The target was a DUF1330 domain-containing protein from Gammaproteobacteria, or possibly one domain of it: MKALMIIQASITDLEKFKAYSAKAPSVVQQFGGKYVCIRTESEQLEGDNDSRKIVISEWPSMDAARKFWHSHEYQEIKKLRKDAATINVYLVEKN

The starting binder was an antibody Fv: VH: QVQLQQSGPELVKPGASVKMSCKASGYTFPLYFMGWVKQRTGQGLEWIGEIFPLFDLVYYNEKFKDKATLTADKSSNTAYMQLSSLTSEDSAVYFCARLELDLEIAMEYWGQGTTVTVSS VL: DIELTQSPASLSASVGETVTITCRASGNIDGKLAWYQQKQGKSPQLLVYKASNLADGVPSRFSGSGSGTQYSLKINSLQPEDFGSYYCQHADVSSRLTFGGGTKLEIK

Folding the sequences together gives this model.
Amino acid sequence: MKALMIIQASITDLEKFKAYSAKAPSVVQQFGGKYVCIRTESEQLEGDNDSRKIVISEWPSMDAARKFWHSHEYQEIKKLRKDAATINVYLVEKN
Amino acid sequence: QVQLQQSGPELVKPGASVKMSCKASGYTFPLYFMGWVKQRTGQGLEWIGEIFPLFDLVYYNEKFKDKATLTADKSSNTAYMQLSSLTSEDSAVYFCARLELDLEIAMEYWGQGTTVTVSS
Amino acid sequence: DIELTQSPASLSASVGETVTITCRASGNIDGKLAWYQQKQGKSPQLLVYKASNLADGVPSRFSGSGSGTQYSLKINSLQPEDFGSYYCQHADVSSRLTFGGGTKLEIK
Repeated sequence: MKALMIIQASITDLEKFKAYSAKAPSVVQQFGGKYVCIRTESEQLEGDNDSRKIVISEWPSMDAARKFWHSHEYQEIKKLRKDAATINVYLVEKN
Repeated sequence: QVQLQQSGPELVKPGASVKMSCKASGYTFPLYFMGWVKQRTGQGLEWIGEIFPLFDLVYYNEKFKDKATLTADKSSNTAYMQLSSLTSEDSAVYFCARLELDLEIAMEYWGQGTTVTVSS
Repeated sequence: DIELTQSPASLSASVGETVTITCRASGNIDGKLAWYQQKQGKSPQLLVYKASNLADGVPSRFSGSGSGTQYSLKINSLQPEDFGSYYCQHADVSSRLTFGGGTKLEIK
């Protein structure tokens, strides 16, 4: 069963976040993830105005996504974005 | 194969704005930084800034912060640069180039350049 | 910010000669340096990345070397197609992308 990792992000320090952005795609790929729904912007259909960026990655399983998230490799690059963004990350199993 | 196709030459008047494009093909456009480089006739290369389309992040050389505006359209795989308040100092060839993070941010793929000529 | 100083600014040489172009960084860049060739009227082309790795399709007569703040591009046995301009470039995720001032290599 594949999984989706859903990120809602508001970046507050562009220079700090650059270091993270430069490394994150390769670590996602290293652990078998891939970014999906990346050719269009999200469209807000209801609710208060929300300008957060939505980024989605697909994983071979919930366990693969968790292995990525807790990996030494990801946890090191995650430090690069400390205090650089307000981020919500959700992990959900895909049918 | 990676290709970057830039828009054609522009002849513009002082004080106007110009917007040029860099259409990417052969790779997953939002996952790579796209850089922009200025070269005046007979002069060296000068970095303007870069955009990361996945997060819509833009970084400018401070010298160009009030001159250039970088945007991207992920649905058309196209990066844009707008130059404002043009003067003769803005007459140059402008290149887009993809940043290669695994090569310590070298630029292996370049557009062919867009020539901007500012004249009255 | 790192500044790159290339020397010489221009150089005349004959086909068959060996030339060396240098690039000095204002601080330690840990080999994060690229070299480009630009022929007149064309886009730059990557020659070397990470100080010493040749890009695909680049002839073996080109070589890059150096460490710390001192780097060089060597061209053995110059060919007619090697004349043009050469630029060094540095970047990493924490510092700005910057180019050296360029070296114009002319046929003697």

Binder residues carry H: for the heavy chain or L: for the light chain and are numbered sequentially along each, while target residues have no prefix. All structures and binding outcomes here were computed, and none was measured.

The site combined a helical stretch (L14 to A22), strand residues (I11, K53, V55) and loop residues (Y35, I38, R39, E41). The heavy chain made most of the starting contacts, particularly through CDR-H2, with help from CDR-H1, CDR-H3 and the framework. Each mutant was built on and compared with the best design so far, called the reference.

## Mutant 1: H:F33Q and H:Y59R

Together, H:F33Q in CDR-H1 and H:Y59R in CDR-H2 were a large predicted loss for binding. H:F33 had packed against K18, S21 and A22, while H:Y59 lay against L14, E15 and K18 and hydrogen-bonded to the backbone of L14 and K18. The mutant could not be placed reliably. Replacing both rings with flexible polar chains may have removed too much packing, though the blame could not be divided.

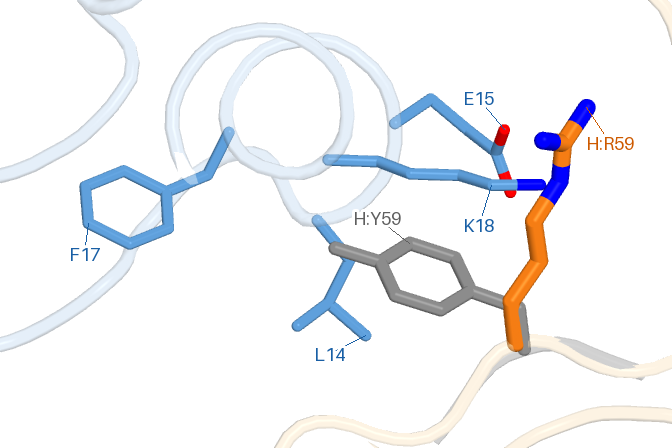
H:Y59R overlaid on the reference pose near L14, E15, F17 and K18, with the old side chain gray, the new one orange and target residues blue. Here and below, any dashes link polar atoms that lie close in one sampled model; the description keeps to bonds found in a majority of the models.

## Mutant 2: H:E108L

Carrying H:E108L in CDR-H3, the binder was predicted to bind much like the reference. Neither glutamate nor leucine made lasting contact with the target, which probably explains why losing the charge mattered so little. The swap was not kept.

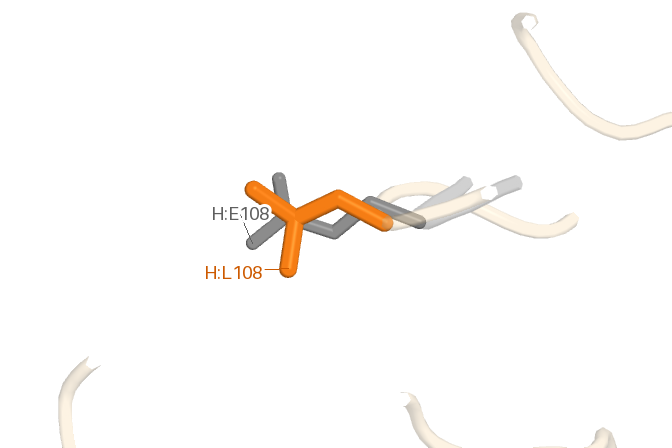
H:E108L, with no target residue close enough to draw.

## Mutant 3: L:K32E and L:A91G

The thing to know about L:K32E in CDR-L1 and L:A91G in CDR-L3 is that together they left the predicted interaction about the same. One reversed a charge and the other removed a methyl group, but neither position engaged the target before or after. The reference stood.

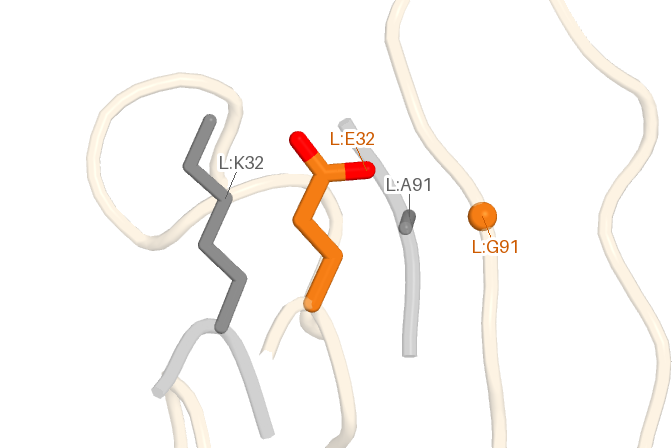
L:K32E and L:A91G, with no target residue within drawing range.

## Mutant 4: H:F33H

Relative to the reference, H:F33H did not appreciably alter the predicted association. Phenylalanine had packed against K18, S21 and A22, whereas histidine only grazed S21. The contacts did not explain this tolerance, though a flat ring of similar size may have preserved the binder's local shape. Phenylalanine stayed.

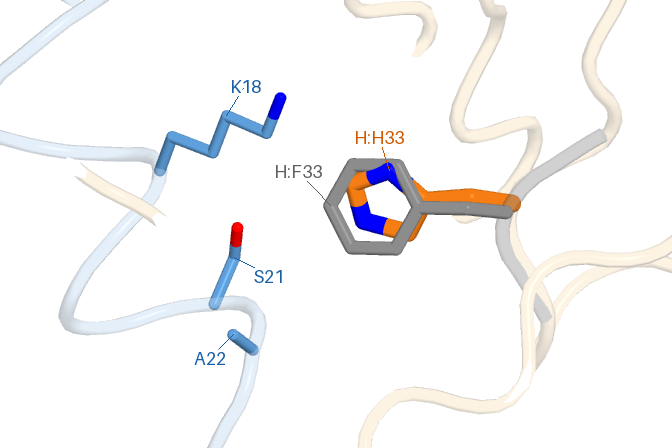
H:F33H beside K18, S21 and A22.

## Mutant 5: H:L54A and H:F55V

The predicted effect of H:L54A with H:F55V, both in CDR-H2, was much weaker binding. H:L54 had rested against Y35, I38 and V55, and H:F55 against F17 and V55. No dependable pose emerged for the mutant. Shrinking both side chains presumably left this hydrophobic patch underfilled.

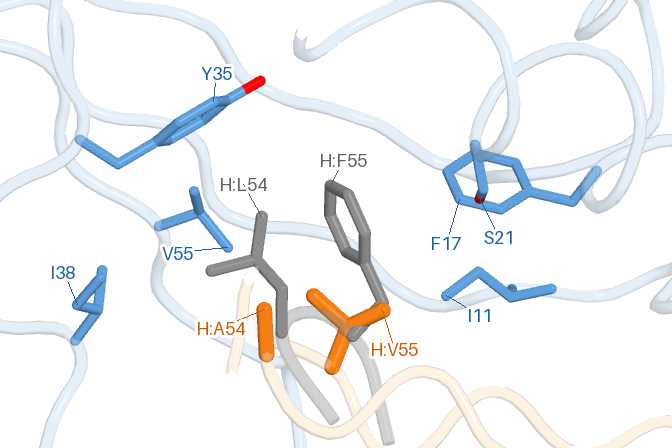
H:L54A and H:F55V overlaid on the reference pose near I11, F17, Y35, I38 and V55.

## Mutant 6: H:F55Y and L:S94T

For the binder carrying H:F55Y and L:S94T, the predicted association was favored over the reference. Tyrosine kept the ring's packing against F17 and V55, and its added hydroxyl found no evident hydrogen-bond partner on the target. L:94, in CDR-L3, stayed clear of the target as either residue. The unchanged contacts neither explained the gain nor assigned it to one swap. Both were carried into the new reference.

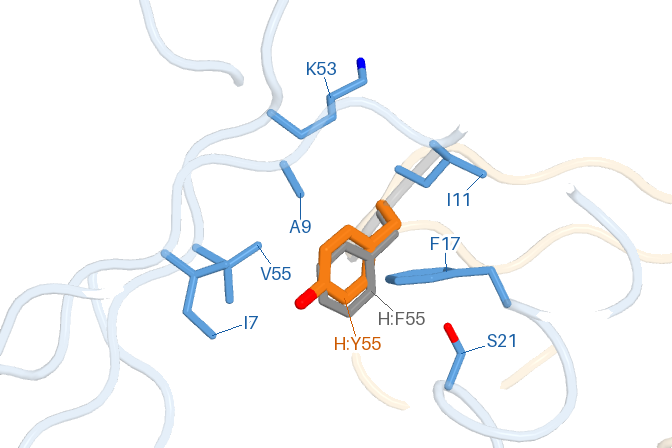
H:F55Y among I7, A9, I11, F17, S21, K53 and V55.

## Mutant 7: H:T28S and H:L54P

The pair H:T28S and H:L54P was a large loss for predicted binding. H:T28, in CDR-H1, had only brushed I38, while H:L54 had packed against Y35, I38 and V55. The mutant had no trustworthy pose. Proline, which shortens the side chain and constrains the backbone, was the likelier culprit, although this pair alone could not show that.

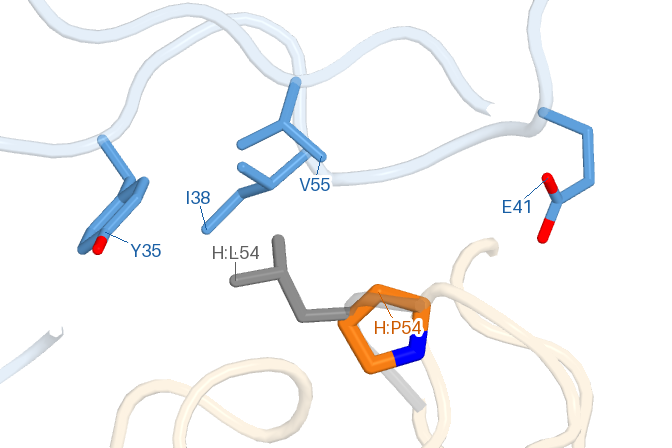
H:L54P overlaid on the reference pose beside Y35, I38, E41 and V55.

## Mutant 8: H:L31N

With H:L31N in CDR-H1, the binder was predicted to bind far worse than the reference. Leucine had packed against Y35, and without it the binder's position became uncertain. Asparagine is close in size but polar, so the result suggested that this contact relied on a nonpolar surface.

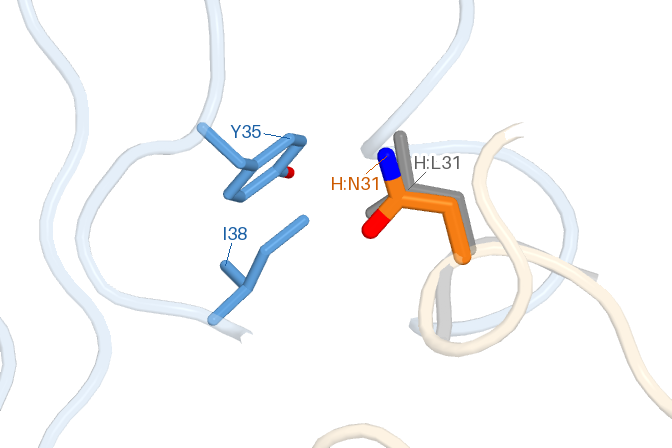
H:L31N overlaid on the reference pose near Y35 and I38.

## Mutant 9: H:I105F

The CDR-H3 swap H:I105F strengthened the modelled interaction. Isoleucine had made no persistent contact, while the longer phenylalanine just reached A22. Meanwhile H:F33 lost its packing against S21. The ring may have filled space at the interface edge, but such a faint contact was an incomplete explanation. This mutant became the reference.

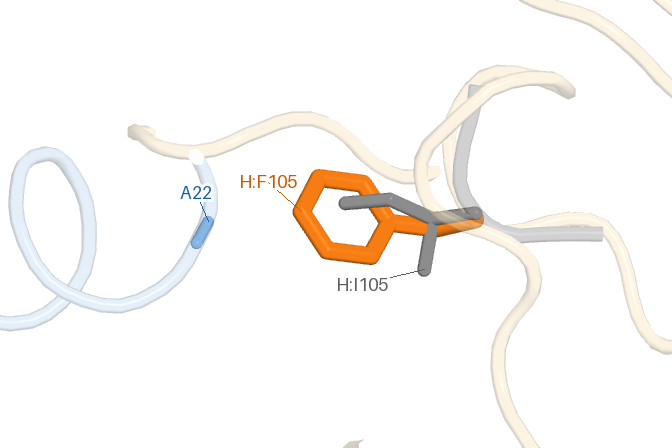
H:I105F near A22.

## Mutant 10: H:L31F and H:F33N

Relative to the reference, H:L31F with H:F33N greatly weakened the predicted association. H:L31 had lain against Y35, and H:F33 against K18 and A22, but the mutant could not be positioned with confidence. Crowding at H:31, loss of the ring at H:33, or both could have been responsible.

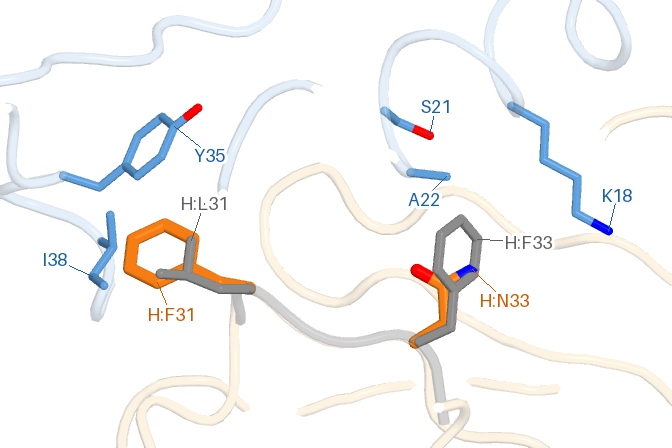
H:L31F and H:F33N overlaid on the reference pose near K18, S21, A22, Y35 and I38.

## Mutant 11: H:L101T and H:E108L

The expected effect of H:L101T with H:E108L, both in CDR-H3, was much stronger binding. Leucine at H:101 had simply packed against A22. Threonine kept that packing and added a hydrogen bond to the A22 backbone, a pairing suited to a side chain with both a methyl and a hydroxyl. H:F33 also regained S21, and H:F105 settled against K18.

H:108 still made no lasting contact. Because H:E108L alone had been neutral in an earlier background, threonine was the probable source of the gain. Both swaps entered the reference.

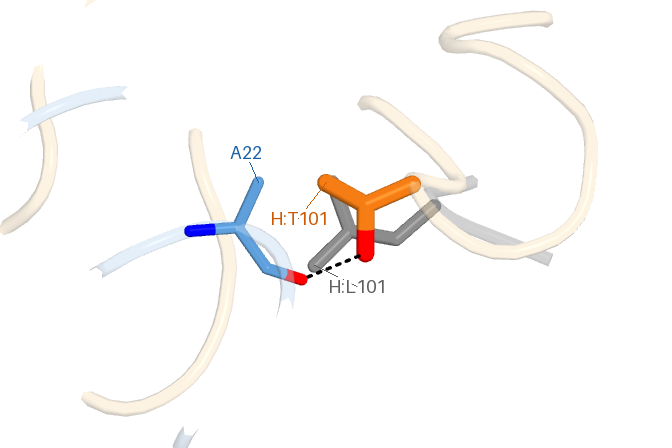
H:L101T beside A22.

## Mutant 12: H:D56E and H:L57I

With H:D56E and H:L57I in CDR-H2, the predicted association was disfavored relative to the reference. Glutamate preserved the aspartate's salt bridge to K53, but its extra length brought it against the negatively charged E41. Isoleucine kept the leucine's contacts with I11 and F17 and added L14, while H:Y55 picked up I11. Charge repulsion may have outweighed the added packing, though the branching of isoleucine could also have been a poor fit.

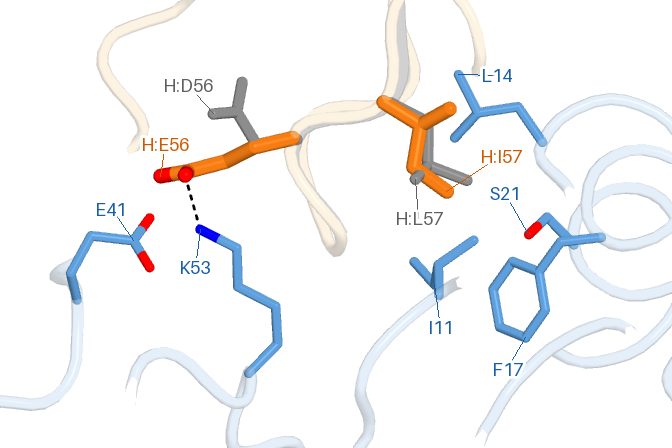
H:D56E and H:L57I among I11, L14, F17, S21, E41 and K53.

## Mutant 13: H:E50K and H:V58M

Combining H:E50K and H:V58M in CDR-H2 was a heavy predicted loss for binding. H:E50 had formed a salt bridge with K18, whereas H:V58 had only skimmed L14. No reliable pose was found. Setting a positive charge opposite K18 was the most plausible cause, although the methionine was not tested separately.

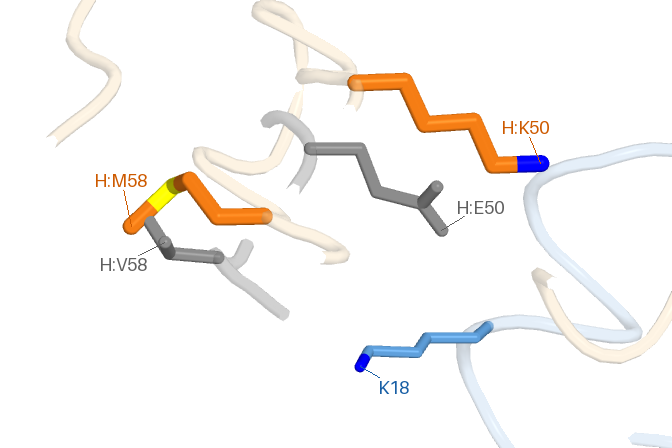
H:E50K and H:V58M, shown with K18.

## Mutant 14: H:F52L

Carrying H:F52L in CDR-H2, the binder was expected to bind worse than the reference. Phenylalanine had packed against S21, which leucine scarcely reached. H:F33 lost S21 too, although H:Y55 gained I11. A broad ring seemed to cover this small helix residue better than a branched chain did.

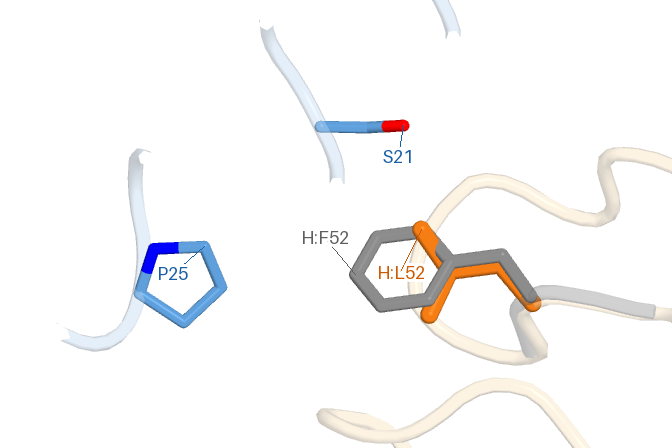
H:F52L near S21 and P25.

## Mutant 15: H:L54P

On its own, H:L54P sharply weakened the modelled interaction. Proline kept Y35 but lost I38 and V55. The binder appeared to shift, with H:L31 now meeting P25 and Q29 and H:F52 meeting P25. In the framework, H:K74 lost its salt bridge to E41, and H:S75 its hydrogen bonding with R39. Leucine thus seemed to anchor the wider pose, and proline could plausibly account for mutant 7 as well.

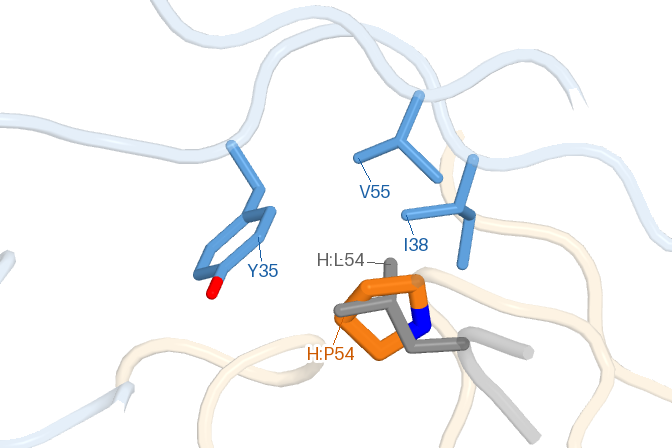
H:L54P beside Y35, I38 and V55.

## Mutant 16: H:L57F

Compared with the reference, H:L57F greatly weakened the computed association. Phenylalanine retained I11 and F17 and added L14, while H:L31 gained I38 and H:F105 gained A22. These extra contacts did not explain the loss. As with the isoleucine in mutant 12, reaching L14 brought no evident benefit, perhaps because the space suited leucine's shape more closely.

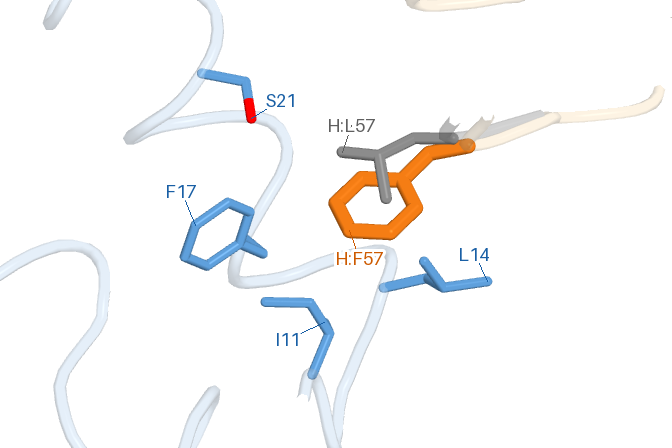
H:L57F among I11, L14, F17 and S21.

## Mutant 17: H:P30M and H:Y59D

The predicted effect of H:P30M in CDR-H1 with H:Y59D was weaker binding. Methionine packed against I38, as proline had. Aspartate kept L14 and formed a salt bridge with K18, but gave up the tyrosine's backbone hydrogen bonds and its packing against E15 and K18. Elsewhere, H:D56 packed against K53 and H:K74 against E41. The new salt bridge probably failed to repay those losses, though removing the rigid proline may also have mattered.

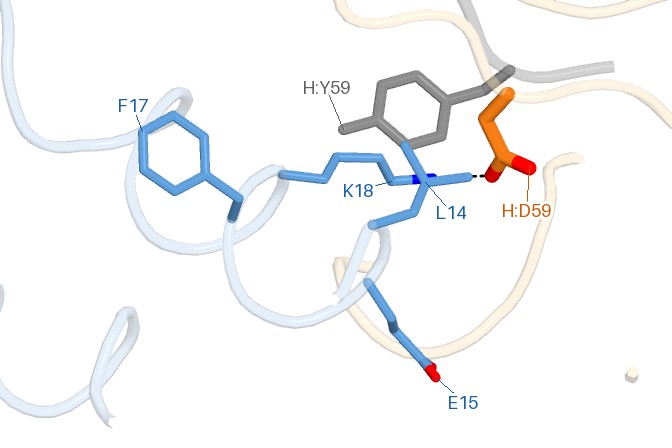
H:Y59D near L14, E15, F17 and K18.

## Mutant 18: H:F33W

For the binder carrying H:F33W, the predicted association was strongly disfavored relative to the reference. Tryptophan kept K18 and hydrogen-bonded to S21, but lost the packing against S21 and A22. H:Y59 also traded its hydrogen bonds to the L14 and K18 backbone for one to E15. Since the smaller histidine had been tolerated, the double ring was probably too bulky and disturbed the fit along the helix.

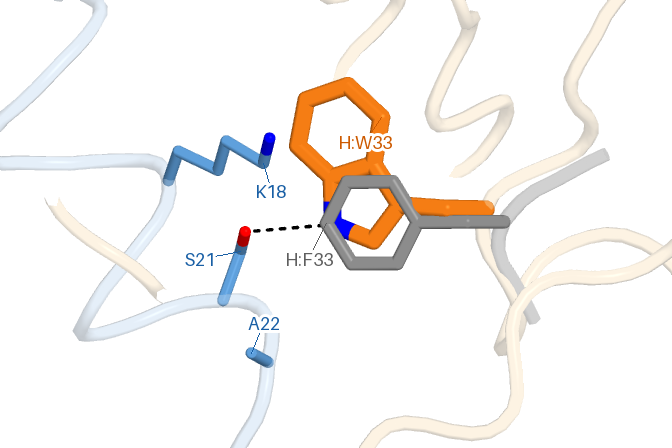
H:F33W beside K18, S21 and A22.

## The final design

The best design overall was mutant 11, which carried H:F55Y, H:L101T, H:I105F, H:E108L and L:S94T. It had a confidently modelled interface and was predicted to bind far better than the starting Fv.

Its sequence was: VH: QVQLQQSGPELVKPGASVKMSCKASGYTFPLYFMGWVKQRTGQGLEWIGEIFPLYDLVYYNEKFKDKATLTADKSSNTAYMQLSSLTSEDSAVYFCARLETDLEFAMLYWGQGTTVTVSS VL: DIELTQSPASLSASVGETVTITCRASGNIDGKLAWYQQKQGKSPQLLVYKASNLADGVPSRFSGSGSGTQYSLKINSLQPEDFGSYYCQHADVTSRLTFGGGTKLEIK

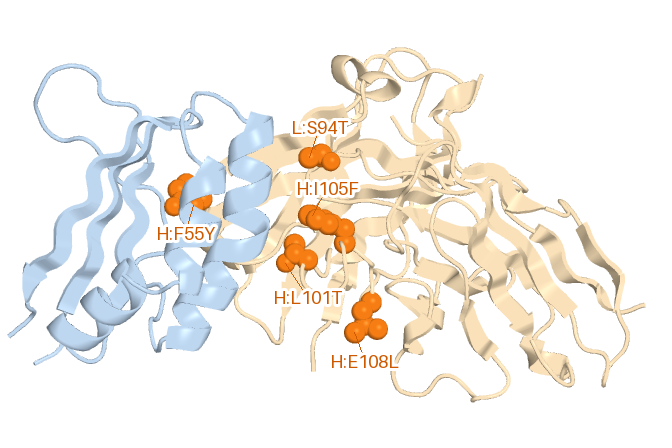
The final complex, with the target pale blue, the binder pale orange and side chains that differ from the start as orange spheres.

## What the target wanted

The predictions favored closely fitted hydrophobic side chains on the target's strand and loop surface. These were leucine at H:31 against Y35, leucine at H:54 against Y35, I38 and V55, and leucine at H:57 against I11 and F17. An aromatic ring suited H:55, with tyrosine present in the best design.

Along the helix, they favored phenylalanine at H:52 and H:105, a modestly sized ring at H:33, and tyrosine at H:59 bonding to the target backbone. Threonine at H:101, able to both pack and hydrogen-bond at A22, accompanied the largest gain. The best design also kept complementary charges, with H:E50 facing K18, the short H:D56 facing K53, and H:K74 facing E41.

The single swaps to avoid, by prediction, were asparagine at H:31, proline at H:54, leucine at H:52, tryptophan at H:33 and phenylalanine at H:57. Paired swaps also cautioned against shrinking H:54 and H:55, replacing H:Y59 with a charged residue, or bringing like charges close to K18 or E41. Extra contacts were not enough to improve predicted binding, especially when they came at the expense of existing packing or backbone hydrogen bonds.